The target is a DUF3870 domain-containing protein from Fusobacteriaceae.

Target sequence: MKEKYIVGTAKTSIDNAITKNYNSFFVGFIIDENGKILDVEASAILKITNDFIKKIFVGKDFIKDFEEISSIILKNYLGSSQKSIIVAYKDAIKKYNQSAN

Starting nanobody, numbered sequentially rather than by an antibody scheme: QVQLVESGGGMVQPGGSLRLSCAASGFTFYDYSMSWVRRAPGKGPEWVSVIIPKSSFTSYADSVEGRFTISRDNAKNTLYLQMNSLKPEDTALYYCARQPPGGYGGQYDYWGQGTQVTVSS

The two are predicted to dock like this:
Amino acid sequence: MKEKYIVGTAKTSIDNAITKNYNSFFVGFIIDENGKILDVEASAILKITNDFIKKIFVGKDFIKDFEEISSIILKNYLGSSQKSIIVAYKDAIKKYNQSAN
Amino acid sequence: QVQLVESGGGMVQPGGSLRLSCAASGFTFYDYSMSWVRRAPGKGPEWVSVIIPKSSFTSYADSVEGRFTISRDNAKNTLYLQMNSLKPEDTALYYCARQPPGGYGGQYDYWGQGTQVTVSS
Repeated sequence: MKEKYIVGTAKTSIDNAITKNYNSFFVGFIIDENGKILDVEASAILKITNDFIKKIFVGKDFIKDFEEISSIILKNYLGSSQKSIIVAYKDAIKKYNQSAN
Repeated sequence: QVQLVESGGGMVQPGGSLRLSCAASGFTFYDYSMSWVRRAPGKGPEWVSVIIPKSSFTSYADSVEGRFTISRDNAKNTLYLQMNSLKPEDTALYYCARQPPGGYGGQYDYWGQGTQVTVSS
């Protein structure tokens, strides 16, 4: 199998006067042998959210297109997980490079 | 045609600093993601850092994050690695490597002969 599955994680801080909590936000990537993103899915509840995330990422280069993808997220993804997607994406790139050797 | 020539290695005491350079030629440097990869004695290659084309996005292995800084000067076709707070475990042969535009999984299509970094008292 030539594809790779990589999961990036972002810790989201939910702090209040009573408790300190961290939630994890996940974005999974399927990447082909050429570094192209074939599919992506985040730990978002709504299907339409993931459909939109797929429109942003699918078909782009996992590493080379980071700035283009991040710019699209910042401009066009107006959900509360905007920054979490970018952080998880950065984490996925790091994990990809560390495991690929 | 494609050439990557590393320099700037040497011997240094723990806690010291070194700056590595990589001179690139034979290709359009600014179009490529570039990485530093190291080989410690008796070990396989370990990815250290990457920088994408035309931008300042960088990523680092956990073992070096906060201590090393990758940069590039596209006008001079030169890649850099600033290494601070060096530790004995950073002892390795350091390679500059080019990531192909469609490459998979840590594949580097070209890399140099490396520059030795030795951290010991």

All structures and effects on binding described here are computer predictions, not measurements.

The first mutant, S59R in the binder's CDR2, is predicted to diminish binding relative to the starting design, which serves as the initial reference. S59 only grazes target K94, and with arginine there the complex has no reliable pose. A long cation beside a lysine could be repelled or crowded, but without a trustworthy structure that remains a guess.

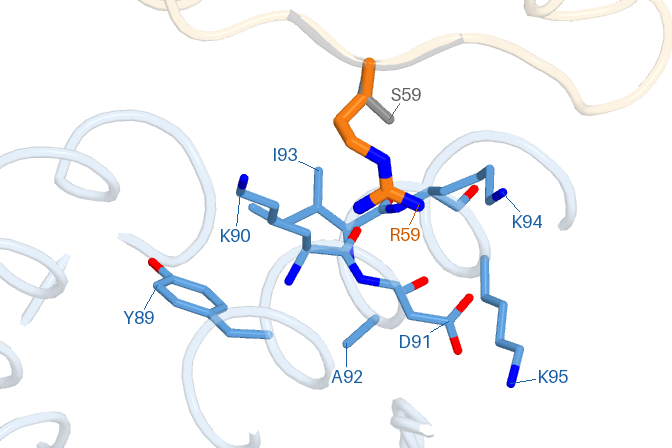
S59R overlaid on the earlier pose near target Y89 to K95, with the old side chain gray, the new one orange and target residues blue. Throughout, dashed lines are the polar contacts of just the one model drawn; the discussion ignores those that don't recur across predictions.

G103S, in CDR3, is disfavored by the calculation. The glycine lies lightly against target E33, N34, G35 and Y96, whereas the serine mutant cannot be placed with confidence. Glycine allows backbone shapes that other residues find costly, which may matter in this version of the loop.

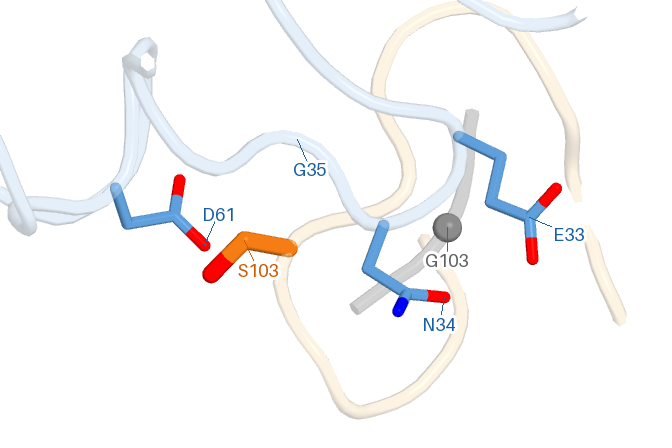
G103S overlaid on the earlier pose, beside target E33, N34, G35 and D61.

With Q107R, also in CDR3, predicted binding is stronger. The glutamine has no consistent partner, while the arginine rests against target Y96 and A100 and hydrogen-bonds to N97. Its extra length probably lets it reach this patch, where its flat guanidinium group can both pack and donate hydrogen bonds. Q107R is carried forward in the new reference.

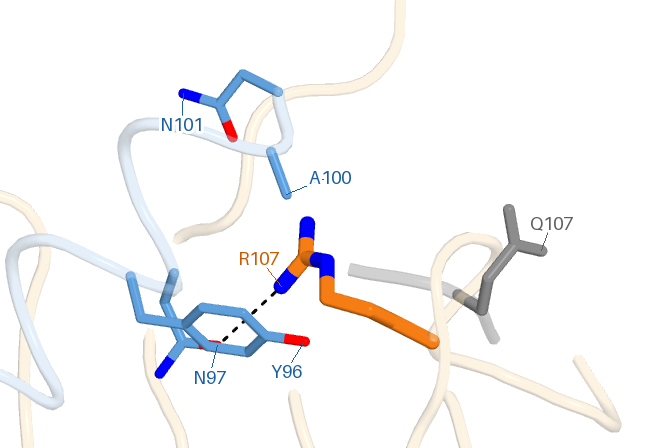
Q107R with target Y96, N97, A100 and N101.

K54R in CDR2 gives weaker predicted binding. Lysine and arginine both merely brush target E67, so the swap brings no salt bridge. Nearby, binder S55 comes to lie against E67, and binder S56 loses its hydrogen bond to that glutamate. Trading a polar bond to a carboxylate for simple packing may be the cost.

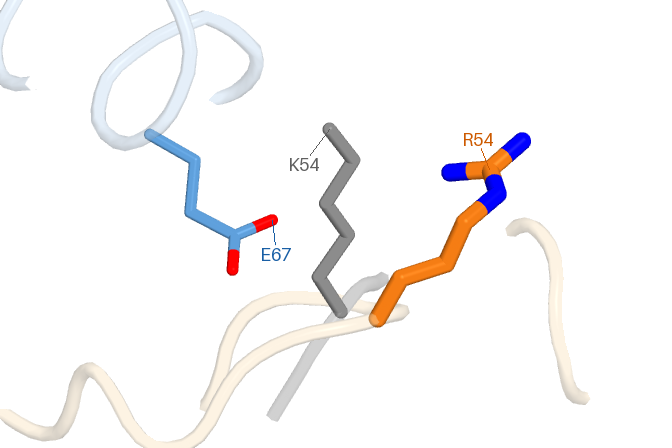
K54R and target E67.

The calculation disfavors G103H. In the current reference, G103 makes a backbone-to-backbone hydrogen bond with target N34. Histidine loses it and only skims target N34, K36 and D61, although binder I52 gains contact with target E67. The ring may keep the loop from approaching N34 closely while offering little in return.

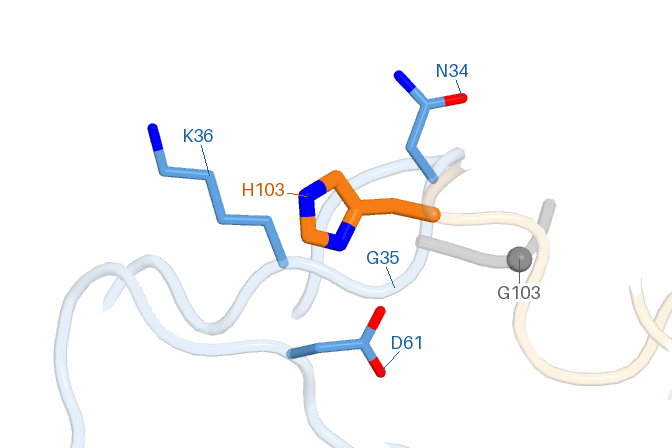
G103H near target N34, G35, K36 and D61.

F57D, in CDR2, is predicted to diminish binding sharply. The phenylalanine sits against target F66, K90 and I93, a helical surface where an aromatic ring, a branched aliphatic group and a lysine's carbon chain offer nonpolar contact. The aspartate mutant has no dependable pose. A short, charged side chain presumably cannot cover that patch and would be costly to strip of water.

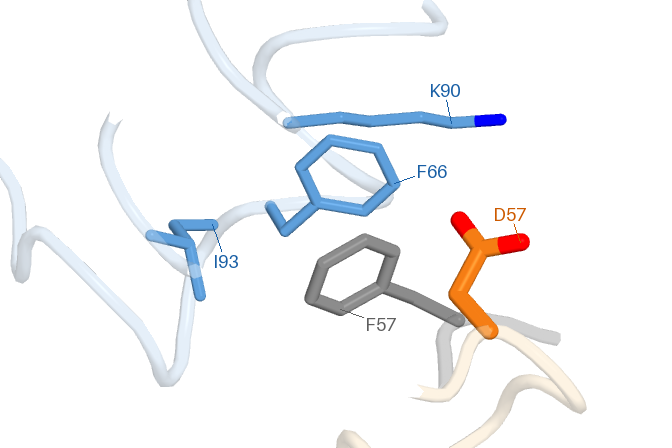
F57D with target F66, K90 and I93.

Predicted binding is weaker for G103L. Glycine's backbone bond to target N34 gives way to a marginal touch. Farther off, binder W47 loses a backbone hydrogen bond to target N101, while binder I52 picks up target E67. As with histidine, the added bulk seems to disturb the loop without supplying a useful contact of its own.

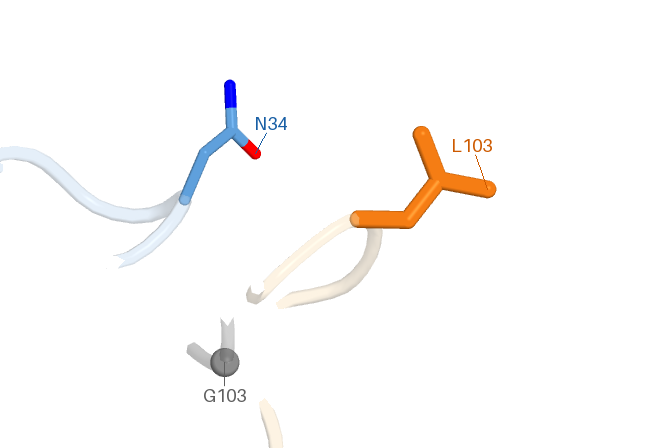
G103L beside target N34, with the old binder overlaid on the new pose.

The double mutant S56D/G103T is predicted to diminish binding. In CDR2, S56 touches and hydrogen-bonds to target E67, but the aspartate keeps no stable contact, and binder S55 meets E67 instead. T103 gives up the backbone bond to target N34, and binder W47 loses its bond to target N101. Both edits remove an interaction, so this mutant cannot apportion the blame.

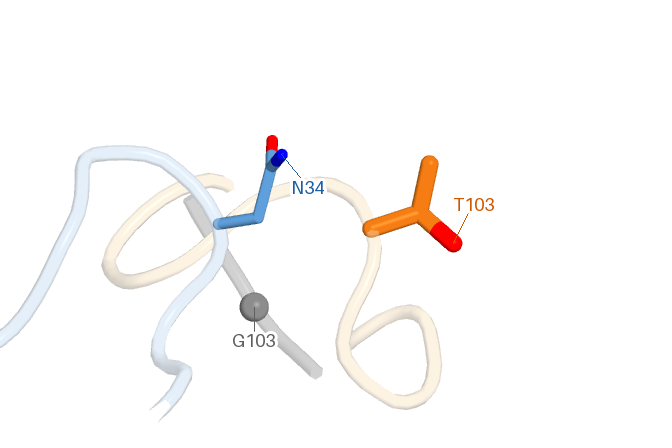
The G103T edit near target N34, with the old binder overlaid on the new pose.

Y30N, in CDR1, is favored by the calculation. Neither tyrosine nor asparagine makes lasting contact with the target, but the neighboring binder residue D31 gains a backbone hydrogen bond to target K64. The effect may be indirect, through the shape of the loop, since contacts at position 30 do not explain it. The reference now carries Y30N/Q107R.

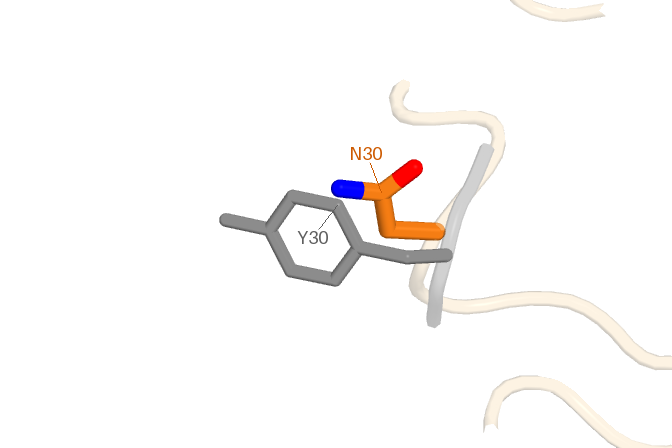
Y30N, with no target residue near enough to draw.

P101T/G103N, a pair of CDR3 edits, is predicted to boost binding. P101 has no regular partner, and T101 just reaches target K64. G103 only grazes target N34 and D61 in this reference, whereas N103 lies against N34 and hydrogen-bonds to it. Binder Y104 and G105 add backbone hydrogen bonds to N34, and binder R107 gains one to the backbone of target Y96. In exchange, binder D31 lets go of target K64, and binder E46 and W47 lose their contacts with target N101.

CDR3 appears to settle around N34, whose amide can both donate and accept hydrogen bonds. Removing a rigid proline could allow this, as could adding the asparagine, and the pair does not separate the two. Both edits join the reference.

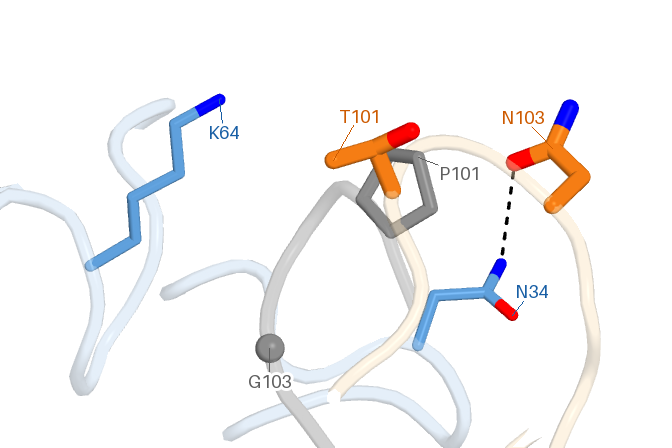
P101T/G103N with target N34 and K64, the old binder overlaid on the new pose.

For G105N, predicted binding is weaker. The glycine's backbone hydrogen bond to target N34 is replaced by glancing contacts with target K2, K4 and E33. Binder N103 switches from a side-chain to a backbone bond with N34, and binder R107 loses its bond to the backbone of target Y96, though binder K54 now meets target E67. A side chain here probably disrupts the close fit of CDR3.

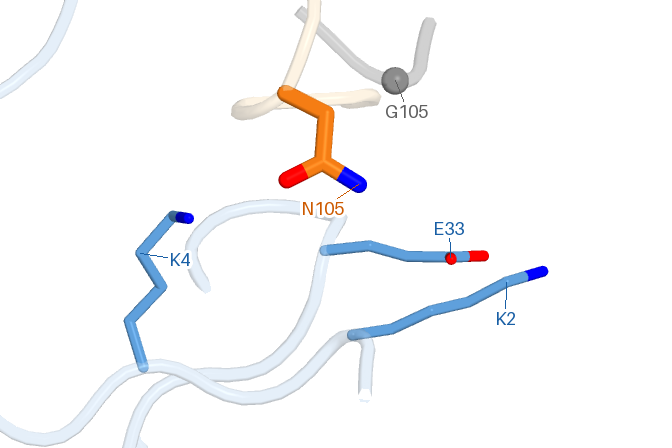
G105N near target K2, K4 and E33, with the old binder overlaid on the new pose.

S56D on its own is disfavored by the calculation. Serine hydrogen-bonds to target E67, while aspartate presses a negative charge close to that glutamate. Losing a hydroxyl donor and adding repulsion is the likely explanation. It also fits the earlier double mutant, in which D56 does not hold on to the target at all.

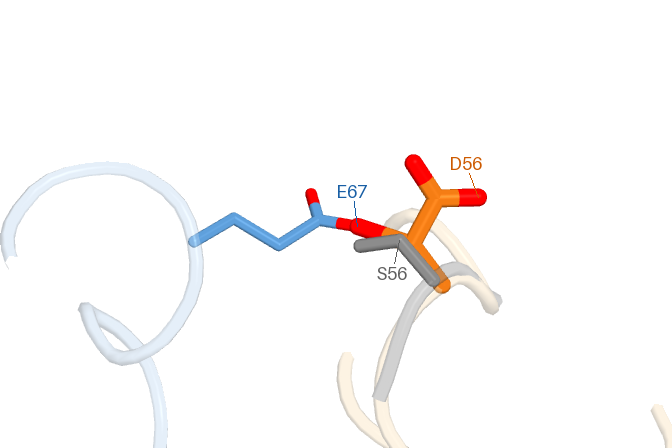
S56D and target E67.

N103S leaves predicted binding about the same, and the reference keeps N103. Serine makes only faint contact with target N34, giving up the asparagine's packing and hydrogen bond, so those interactions seem dispensable. That cautions against crediting them for the gain from P101T/G103N. Serine is disfavored against glycine in the starting design yet matches asparagine here, so the surrounding loop may decide what this position tolerates.

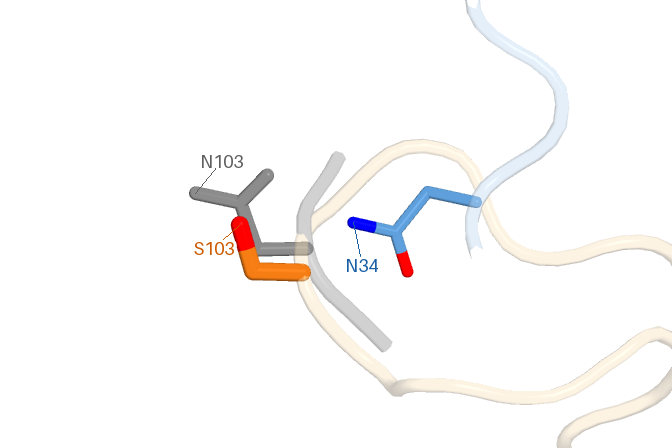
N103S beside target N34.

With S33E/G106R, spanning CDR1 and CDR3, predicted binding is much weaker. Binder S33 lightly touches target I63 and K64. The glutamate packs against both and bonds to the K64 backbone, but also brings its charge near target D61. G106 grazes target E33, while R106 finds no steady partner.

Elsewhere, binder P53 loses target K64, and binder N103 and Y104 lose their hydrogen bonds to target N34. New packing of Y104 against N34 and a bond from binder R107 to target N97 evidently do not compensate. Charge repulsion and a displaced CDR3 are both plausible causes, and neither edit is isolated.

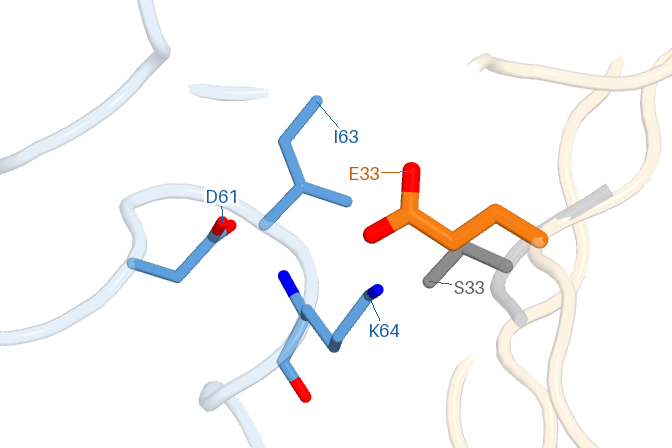
The S33E edit with target D61, I63 and K64.

The calculation strongly disfavors S33Y. Where the small serine fits beside target I63 and K64, tyrosine leaves the complex without a credible pose, so there are no new contacts to interpret. Limited room at binder position 33 would be consistent with both this result and the glutamate-containing mutant.

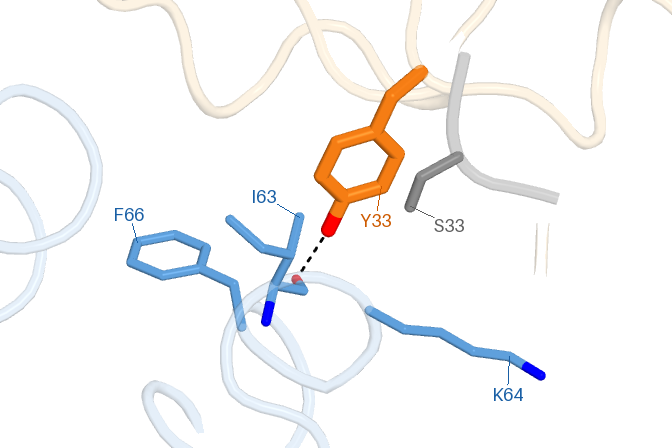
S33Y near target I63, K64 and F66.

P53W, in CDR2, is predicted to diminish binding. Tryptophan retains proline's packing against target K64 and adds a hydrogen bond to its backbone, but binder I52 loses contact with target I63. Proline may hold the loop in a shape that seats I52, so a local gain could come at a neighbor's expense.

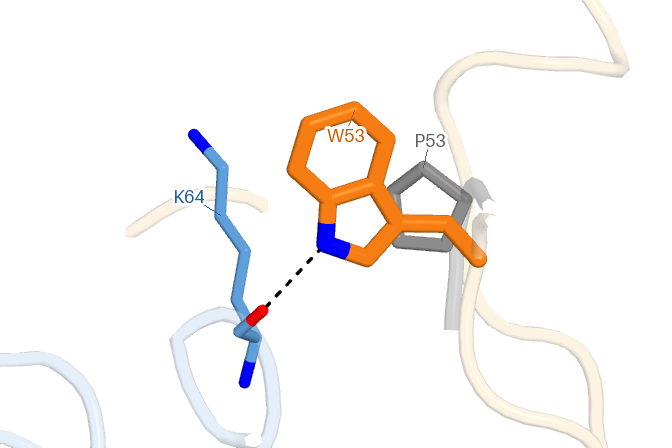
P53W and target K64.

Predicted binding is far weaker with R107N. In the reference, the arginine lies against target Y96 and N101 and hydrogen-bonds to the backbones of Y96 and S99, as well as to the S99 side chain. Asparagine keeps none of this, and binder N103, Y104 and G105 also lose their hydrogen bonds to target N34. The shorter side chain seems unable to reach, and its failure may loosen the rest of CDR3.

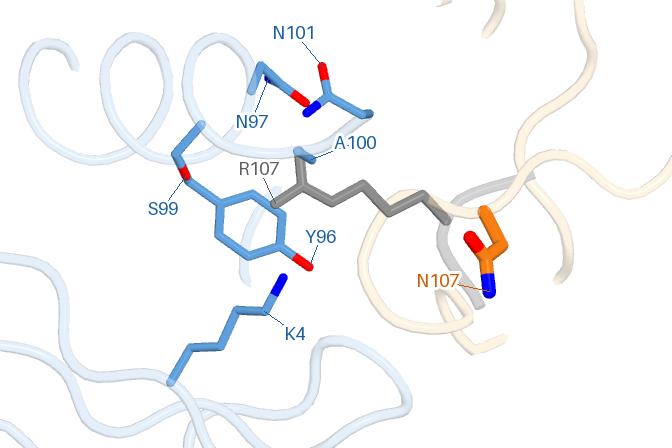
R107N with target K4, Y96, N97, S99, A100 and N101.

R107I is heavily disfavored by the calculation. Isoleucine packs against target A100, and binder W47 regains its backbone bond to target N101, but the arginine's hydrogen bonds and its contact with target Y96 disappear. The CDR3 bonds to target N34 survive this time, which suggests that the arginine's own contacts matter greatly. Glutamine, asparagine and isoleucine all lack its combination of reach, charge and hydrogen-bond donors.

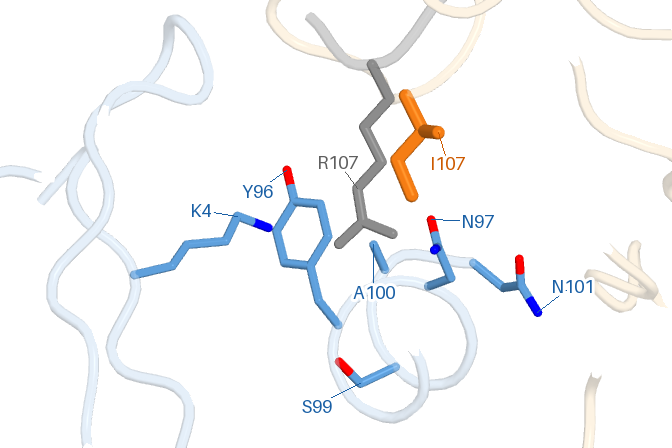
R107I with target K4, Y96, N97, S99, A100 and N101.

The best design overall is Y30N/P101T/G103N/Q107R. Its predicted binding is much stronger than that of the starting nanobody, and its interface is modelled with moderate confidence.

Final sequence: QVQLVESGGGMVQPGGSLRLSCAASGFTFNDYSMSWVRRAPGKGPEWVSVIIPKSSFTSYADSVEGRFTISRDNAKNTLYLQMNSLKPEDTALYYCARQPTGNYGGRYDYWGQGTQVTVSS

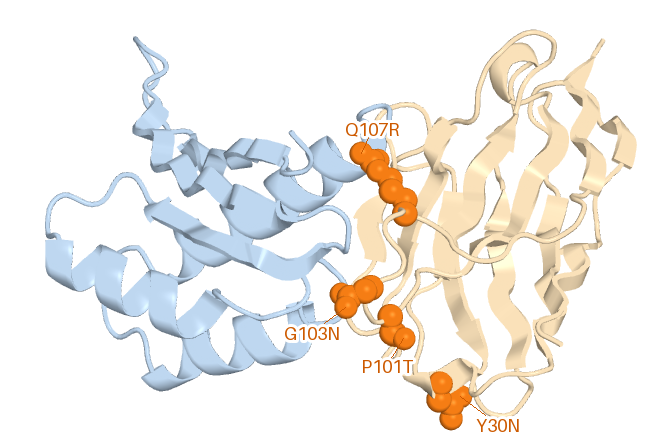
The whole final complex, with the target pale blue, the binder pale orange and side chains that differ from the start as orange spheres.

For this target, the predictions favor a CDR3 with arginine at 107, reaching target Y96, S99 and N101, and a backbone at 104 and 105 that can hydrogen-bond to target N34. Glycine is preferred to asparagine at 105. Alongside T101, either asparagine or serine serves at 103, while histidine and leucine fare poorly there in the earlier loop. Asparagine is favored over tyrosine at binder position 30, apparently indirectly.

In CDR2, the predictions favor an aromatic residue at 57 against target F66 and I93, a small hydrogen-bond donor at 56 for target E67, and I52 and P53 against target I63 and K64. The binder's framework also contributes, with W47 against target K94, N97 and Q98, and acidic D62 and E65 paired with target K94, although no mutant tests these positions. The changes to avoid are aspartate at binder position 56 or 57, large side chains at 33 or 53, arginine at 54 or 59, and shorter replacements for R107.